Scientist: An exposed phenylalanine sits on a helix of our target, the transcriptional repressor YtrA from Actinomycetota. We start from an 87-residue minibinder.

Target: MGGEDSEAGPRLSGSPIEFRLDPSSGVPTYLQLVQQVEHALRLGYLATGDQLPKIRDVVASLAINPNTVFKAYRELETKGLAAGRPGQGTFIEATLSQVTLPELAGLRGSLLAWLATADTAGLDEDGMVALFTNVLRDFRARRPSTSRQRGGRRGAADDKRKGVA

Starting binder: MSKSFEELVEENEDKVYEISKDYFDELMEIEDEEEFDKKFNEIMKYIFKELKEEIPEFKEYLDGLYEGEALQYYQADIATVYMAKKR

Predicted complex (target, then binder):
């Protein structure tokens, strides 16, 4: 049992993502893995072409059953977010980023400024989340059939409507 | 054993995929979580049996060195091949 021929990389297996589990969250383990990948994709920490850790490395790192990791990776492939490359592993195939990186950086800066103002006004973290959630809900409720409804029209918009951007 | 199980799997990646593909394809269609977990364990037994039959070197890991604690890692190595090669 002297298996310390370590793969002494600075990151686990060379993937930019390192999974963690929250046993108290109530979220099933496989879904926690899926959500961490989705969040990394939205925030730009993972990009198309990045490698996910091998299933065996996740099993070793988190001490969980391989079927759980398999289930998570299946879900990511079903969503079109990941795919295998023979002899190389599982790779990110899509992004969930909806804006350019400079635009995202600007949005982060605006949010940080908002958080600083909220903190100065006396909101704690729960208050910040509550206010944001409420405002987001109001914002969604006021949007008529918004830009997201490009796929909602039917019939006449079939193949002739390809550039729906 | 002159090499690790992971190394043996990598050296035989095409054959490992060939043996395991249909089993994993069937597993991919199971939505019920309890049924999925049971089926995963079941297909691994069949895959291990066929690996030993097709590639005698696997017997050294799956028969002679089967001491009860490497099973999850070996299962993970096989699952890694499927996920990497399926489309």
């Amino acid at each position: 049992m002297g298996g310390e021929d370590s793969e002494a990389g600075p990151r686990l297996s060379g993937s930019p993502i390192e999974f963690r589990l929250d046993p108290s969250s109530g979220v099933p383990t496989y879904l926690q893995l899926v959500q961490q990948v989705e969040h990394a994709l939205r925030l730009g920490y993972l990009a198309t072409g990045d490698q996910l850790p091998k299933i065996r490395d996740v099993v070793a790192s988190l001490a969980i059953n391989p079927n759980t990791v398999f289930k998570a990776y299946r879900e990511l492939e079903t969503k079109g977010l990941a795919a295998g490359r023979p002899g190389q592993g599982t790779f990110i195939e899509a992004t969930l980023s909806q804006v350019t990186l400079p635009e995202l950086a600007g949005l982060r800066g605006s949010l940080l400024a908002w958080l600083a103002t909220a903190d100065t006004a006396g909101l704690d973290e729960d208050g910040m989340v509550a206010l944001f959630t409420n405002v987001l809900r109001d914002f969604r409720a006021r949007r008529p059939s918004t830009s997201r409804q490009r796929g909602g029209r039917r019939g006449a918009a079939d193949d002739k409507r390809k550039g729906v951007a | 054993m002159s090499k690790s199980f992971e190394e043996l799997v990598e050296e035989n990646e095409d054959k490992v995929y060939e043996i395991s593909k249909d089993y994993f394809d069937e597993l991919m269609e199971i939505e019920d979580e309890e049924e999925f977990d049971k089926k995963f364990n079941e297909i691994m037994k069949y895959i291990f049996k066929e690996l030993k039959e097709e590639i005698p070197e696997f017997k050294e890991y799956l028969d002679g060195l089967y001491e009860g604690e490497a099973l999850q890692y070996y299962q993970a190595d096989i699952a890694t091949v499927y996920m990497a090669k399926k489309r």

Colleague: That phenylalanine is the target's F70, flanked by a hydrophobic patch and the basic residues K54, R56, K71 and R74. The structures and binding effects that follow may be plausible, but all are predicted, not measured.

Scientist: What does T80->R do in the binder's fourth helix?

Colleague: The mutant underperforms in silico. Threonine rests against the target's K54. Arginine still reaches it but puts positive charge beside positive charge, so repulsion is the likely cost. The binder's F36 and A76 also lose contact with the target's N67 and V59, respectively.

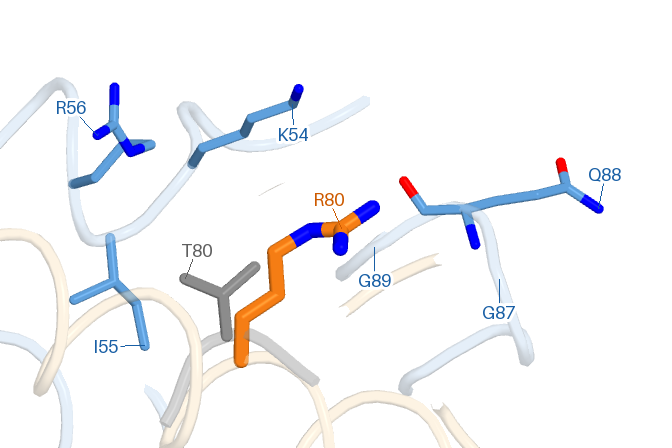
T80->R near the target's K54, I55 and R56, with the old side chain gray, the new one orange and target residues blue. Only one of the repeated predictions is pictured each time, with dashes for its possible hydrogen bonds; the text goes by what most predictions agree on, which may be fewer bonds.

Scientist: And M28->S, in the first helix?

Colleague: It underperforms badly in silico. Methionine lies against the target's F70 and R74, and its backbone hydrogen-bonds to R74. With serine, no reliable complex emerges. A small polar side chain probably cannot cover that surface.

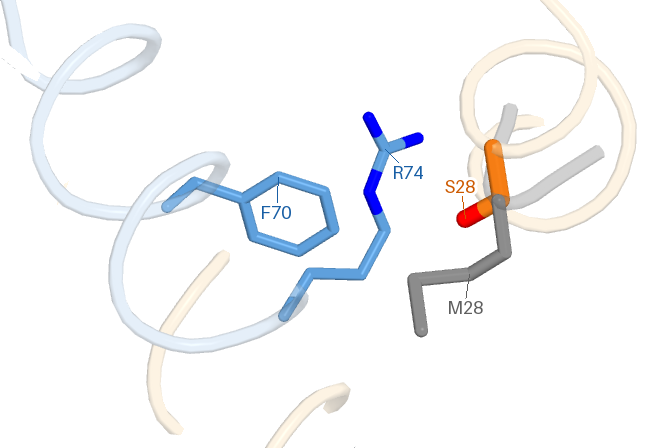
M28->S with the target's F70 and R74.

Scientist: What about A79->D, in the fourth helix?

Colleague: In silico, this underperforms by a wide margin. Alanine only grazes the target's I55 and F70, yet aspartate leaves the binder without a convincing placement. Burying a charge beside those hydrophobic residues would be costly.

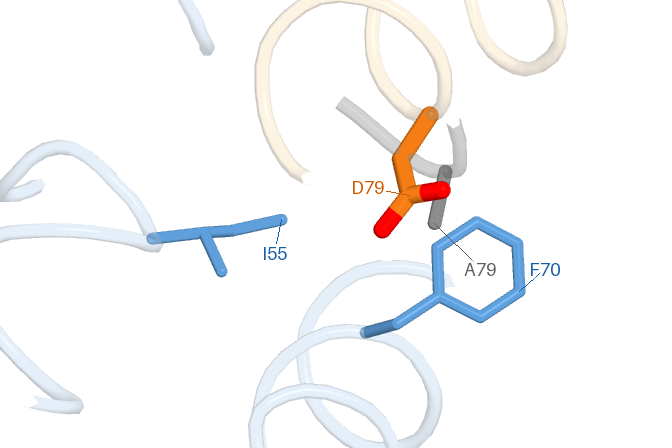
A79->D with the target's I55 and F70.

Scientist: Suppose we combine L27->F, Q72->M and Y73->H.

Colleague: That mutant severely underperforms in silico. In the baseline, L27 touches the target's F70, Q72 hydrogen-bonds to its N65 and leans on P66, and the binder's Y73 covers its V59 and A60. Methionine would give up the polar amide, and histidine offers a smaller, more polar ring. But the mutant's binding mode is unresolved, and no single change can be blamed.

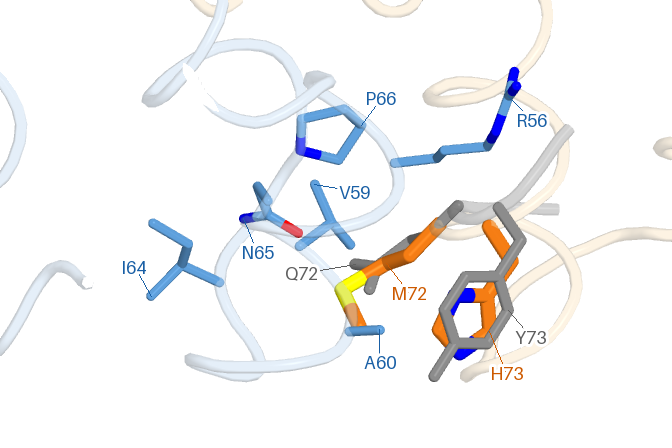
Q72->M and Y73->H near the target's V59, A60, N65 and P66.

Scientist: How does the binder's Y73->F fare?

Colleague: It outperforms the baseline in silico and is carried forward. The ring keeps the target's V59 and A60 and now meets R56 too. Dropping the hydroxyl plausibly suits this nonpolar patch, even though the binder's A76 loses contact with V59 and its T80 with K54.

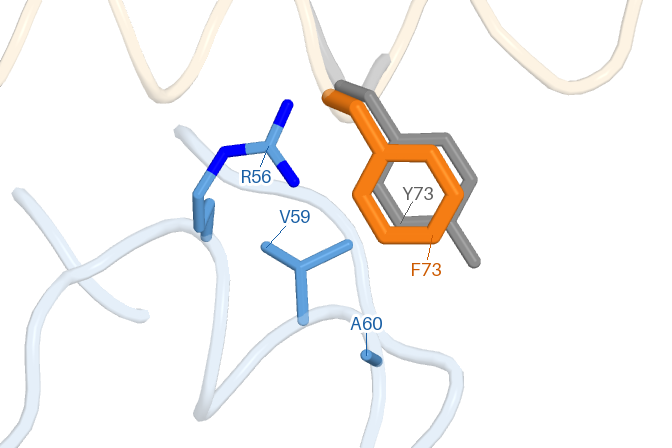
Y73->F with the target's R56, V59 and A60.

Scientist: On that baseline, what about L27->M, M28->K and A76->M?

Colleague: Together they underperform heavily in silico, with no dependable docking. L27 and M28 normally lie against the target's F70, and A76 against its I55 and R56. Lysine might be repelled by the target's R74, or methionine might crowd the alanine's space, but this mutant cannot separate those possibilities.

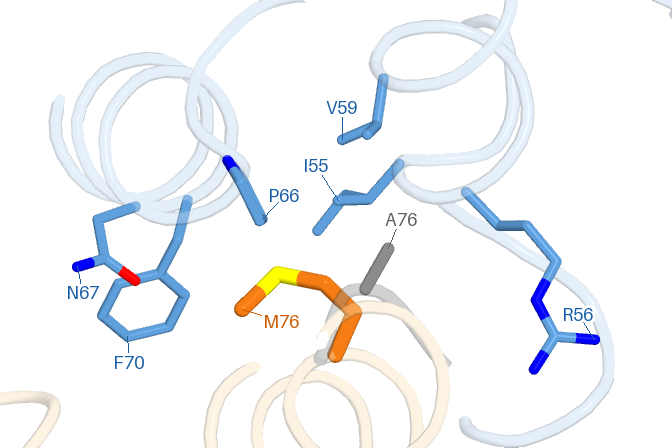
A76->M near the target's I55, R56 and V59.

Scientist: And M28->W with L65->A and A70->G?

Colleague: This combination outperforms in silico, so all three changes enter the baseline. Tryptophan keeps methionine's contacts with the target's F70 and R74, including the backbone hydrogen bond, and extends to its E77. The binder's L27 gains a backbone hydrogen bond to R74, while its K86 loses a salt bridge to E77.

A broad ring suits aromatic and arginine neighbors. The binder's positions 65, in a loop, and 70, in the fourth helix, make no lasting target contact before or after. They could still affect the fold, so tryptophan cannot take sole credit.

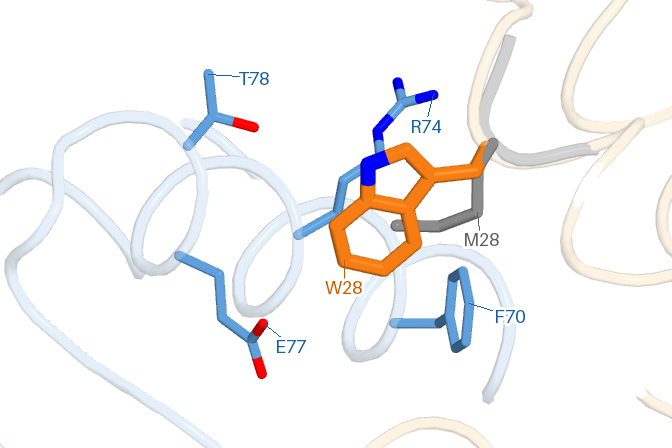
M28->W with the target's F70, R74, E77 and T78.

Scientist: What happens with L27->G?

Colleague: The mutant underperforms sharply in silico. The backbone hydrogen bond to the target's R74 survives, but leucine's contact with F70 disappears. That suggests the side chain matters, although glycine may also loosen the first helix.

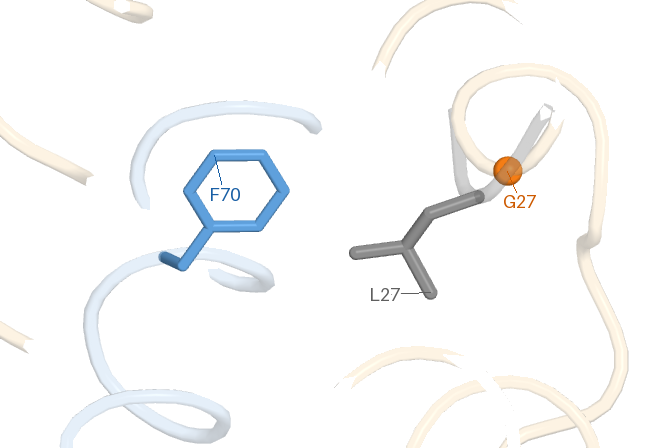
L27->G with the target's F70.

Scientist: And E10->Q, earlier in that helix?

Colleague: It ties with the baseline in silico and is not kept. E10 forms a salt bridge with the target's K54 in the starting design, but has no persistent contact in this baseline. Glutamine merely brushes K54, so the charge seems dispensable.

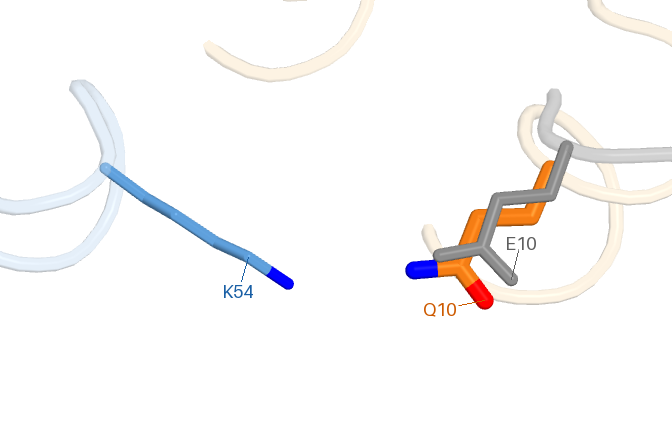
E10->Q with the target's K54.

Scientist: Then E6->D, in the same helix?

Colleague: In silico, it underperforms. Glutamate forms salt bridges with the target's K54 and R56, whereas aspartate only skims R56. The charge is unchanged, so shorter reach is the likely problem. The binder's E13 also loses its hydrogen bond to the backbone of the target's G87. The binder's K86 regains its salt bridge and D77 settles against R56, without making up the difference.

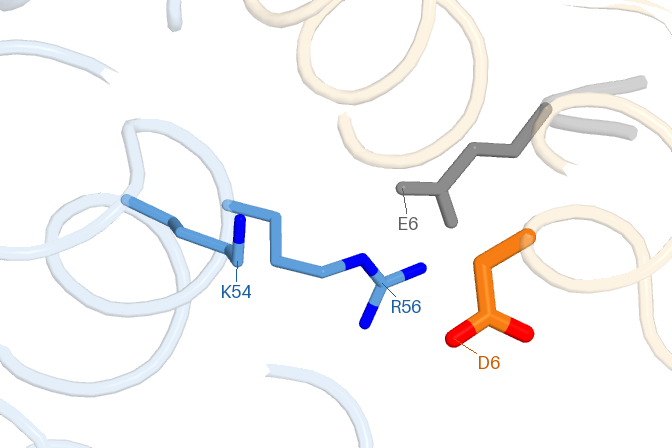
E6->D with the target's K54 and R56.

Scientist: What does E13->N do?

Colleague: The mutant comes out about level in silico, and the baseline stands. The shorter asparagine gives up the hydrogen bond to the target's G87 and finds no stable replacement, suggesting that bond contributes little.

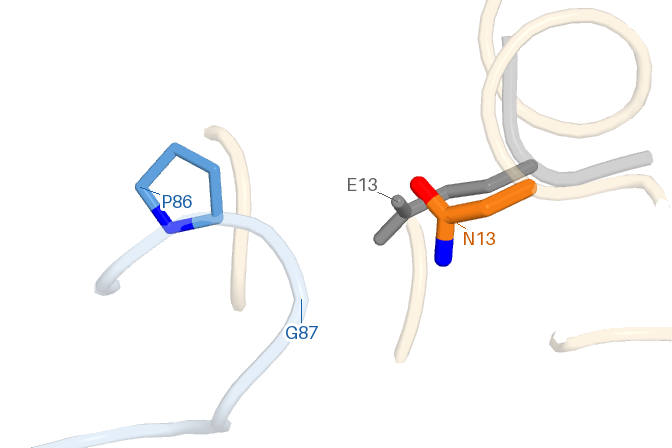
E13->N with the target's P86 and G87.

Scientist: Consider F36->L in the second helix, with Q72->K and D77->E.

Colleague: That set underperforms in silico. F36 spans the target's N67, F70, K71 and R74, while leucine retains only K71. Lysine stays against the target's N65 and P66 but lacks glutamine's hydrogen bond. The binder's new E77 preserves the salt bridge to R56 and lies closer along it.

Elsewhere, the binder's A76 and T80 gain contacts, but W28 leaves the target's F70 and E6 loses K54. Thinner coverage of F70 is a plausible cause, though the changes are not tested separately.

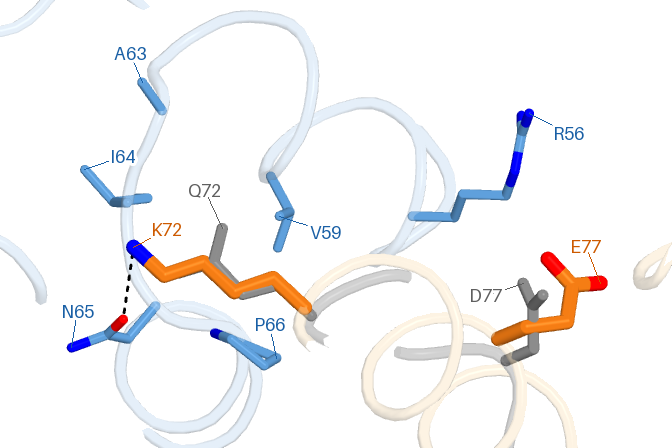
Q72->K and D77->E near the target's R56, N65 and P66.

Scientist: How about F40->W, also in the second helix?

Colleague: It roughly matches the baseline in silico and is not adopted. Both rings sit against the target's P66, N67 and F70. The larger one apparently fits without finding a new partner.

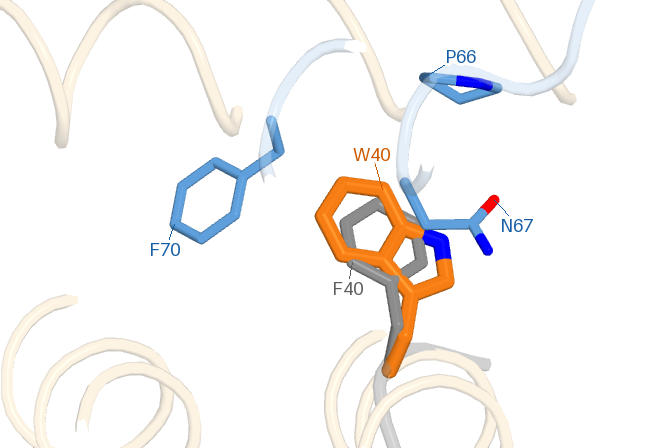
F40->W with the target's P66, N67 and F70.

Scientist: And Q75->N, in the fourth helix?

Colleague: Here the mutant underperforms in silico. Glutamine rests on the target's P66, which asparagine hardly reaches. Both carry an amide, so the missing methylene probably accounts for the loss.

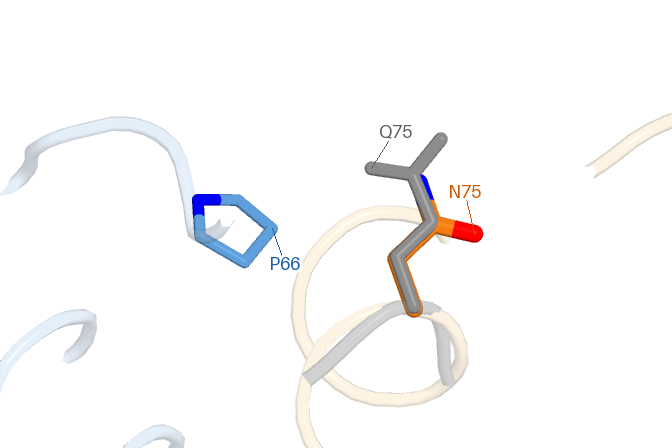
Q75->N with the target's P66.

Scientist: What if F36->M, Q75->Y and T80->I come together?

Colleague: They underperform drastically in silico, yielding no trustworthy arrangement. The changes remove F36's ring from beside the target's F70, put a bulky ring where Q75 meets P66, and add hydrophobic bulk where T80 lightly touches I55. The baseline contacts cannot tell us which is responsible.

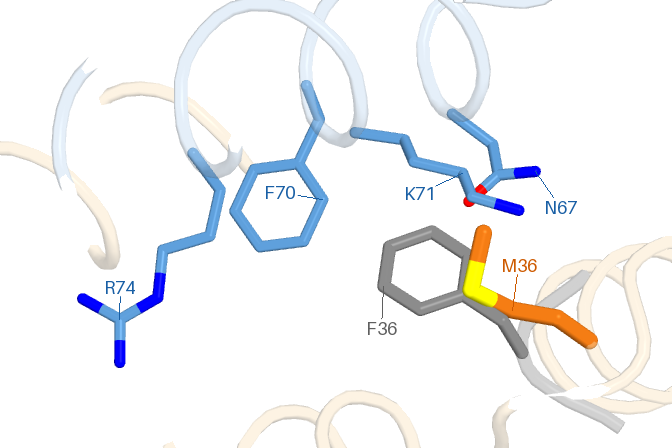
F36->M with the target's N67, F70, K71 and R74.

Scientist: And F24->L, in the first helix?

Colleague: It underperforms the baseline in silico. Phenylalanine presses against the target's F70, while leucine makes only glancing contact. The binder's D77 gains contact with R56 and its E13 loses G87, but the missing ring is the likelier explanation.

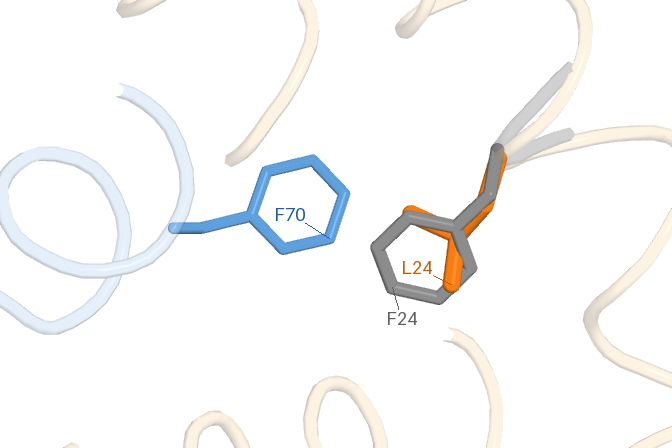
F24->L with the target's F70.

Scientist: Which design comes out best overall?

Colleague: The one carrying M28->W, L65->A, A70->G and Y73->F. It far outperforms the starting design in silico, with a confidently predicted interface.

Final binder: MSKSFEELVEENEDKVYEISKDYFDELWEIEDEEEFDKKFNEIMKYIFKELKEEIPEFKEYLDGAYEGEGLQFYQADIATVYMAKKR

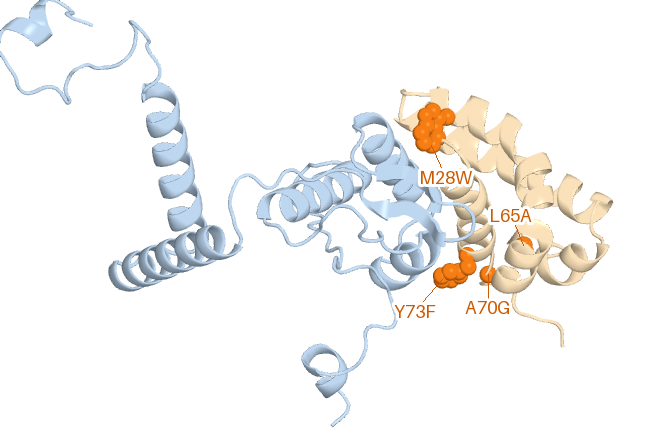
The final complex, with the target pale blue, the binder pale orange and side chains that differ from the start as orange spheres.

Scientist: So what does this target want from a binder?

Colleague: The predictions favor a hydrophobic enclosure around the target's F70. On the binder, that means phenylalanine at 24 and 36, leucine at 27, either phenylalanine or tryptophan at 40, and a large nonpolar residue at 28. The evidence for F36 and W28 comes from combined changes.

They also favor phenylalanine at binder position 73 over the target's V59 and A60, glutamine at 75 to reach P66, and glutamate at 6 to reach K54 and R56. Positions 10 and 13 appear more forgiving. They disfavor shrinking the side chains around F70, shortening those at 6 and 75, placing an acid at 79, and bringing positive charge toward the target's K54 from position 80.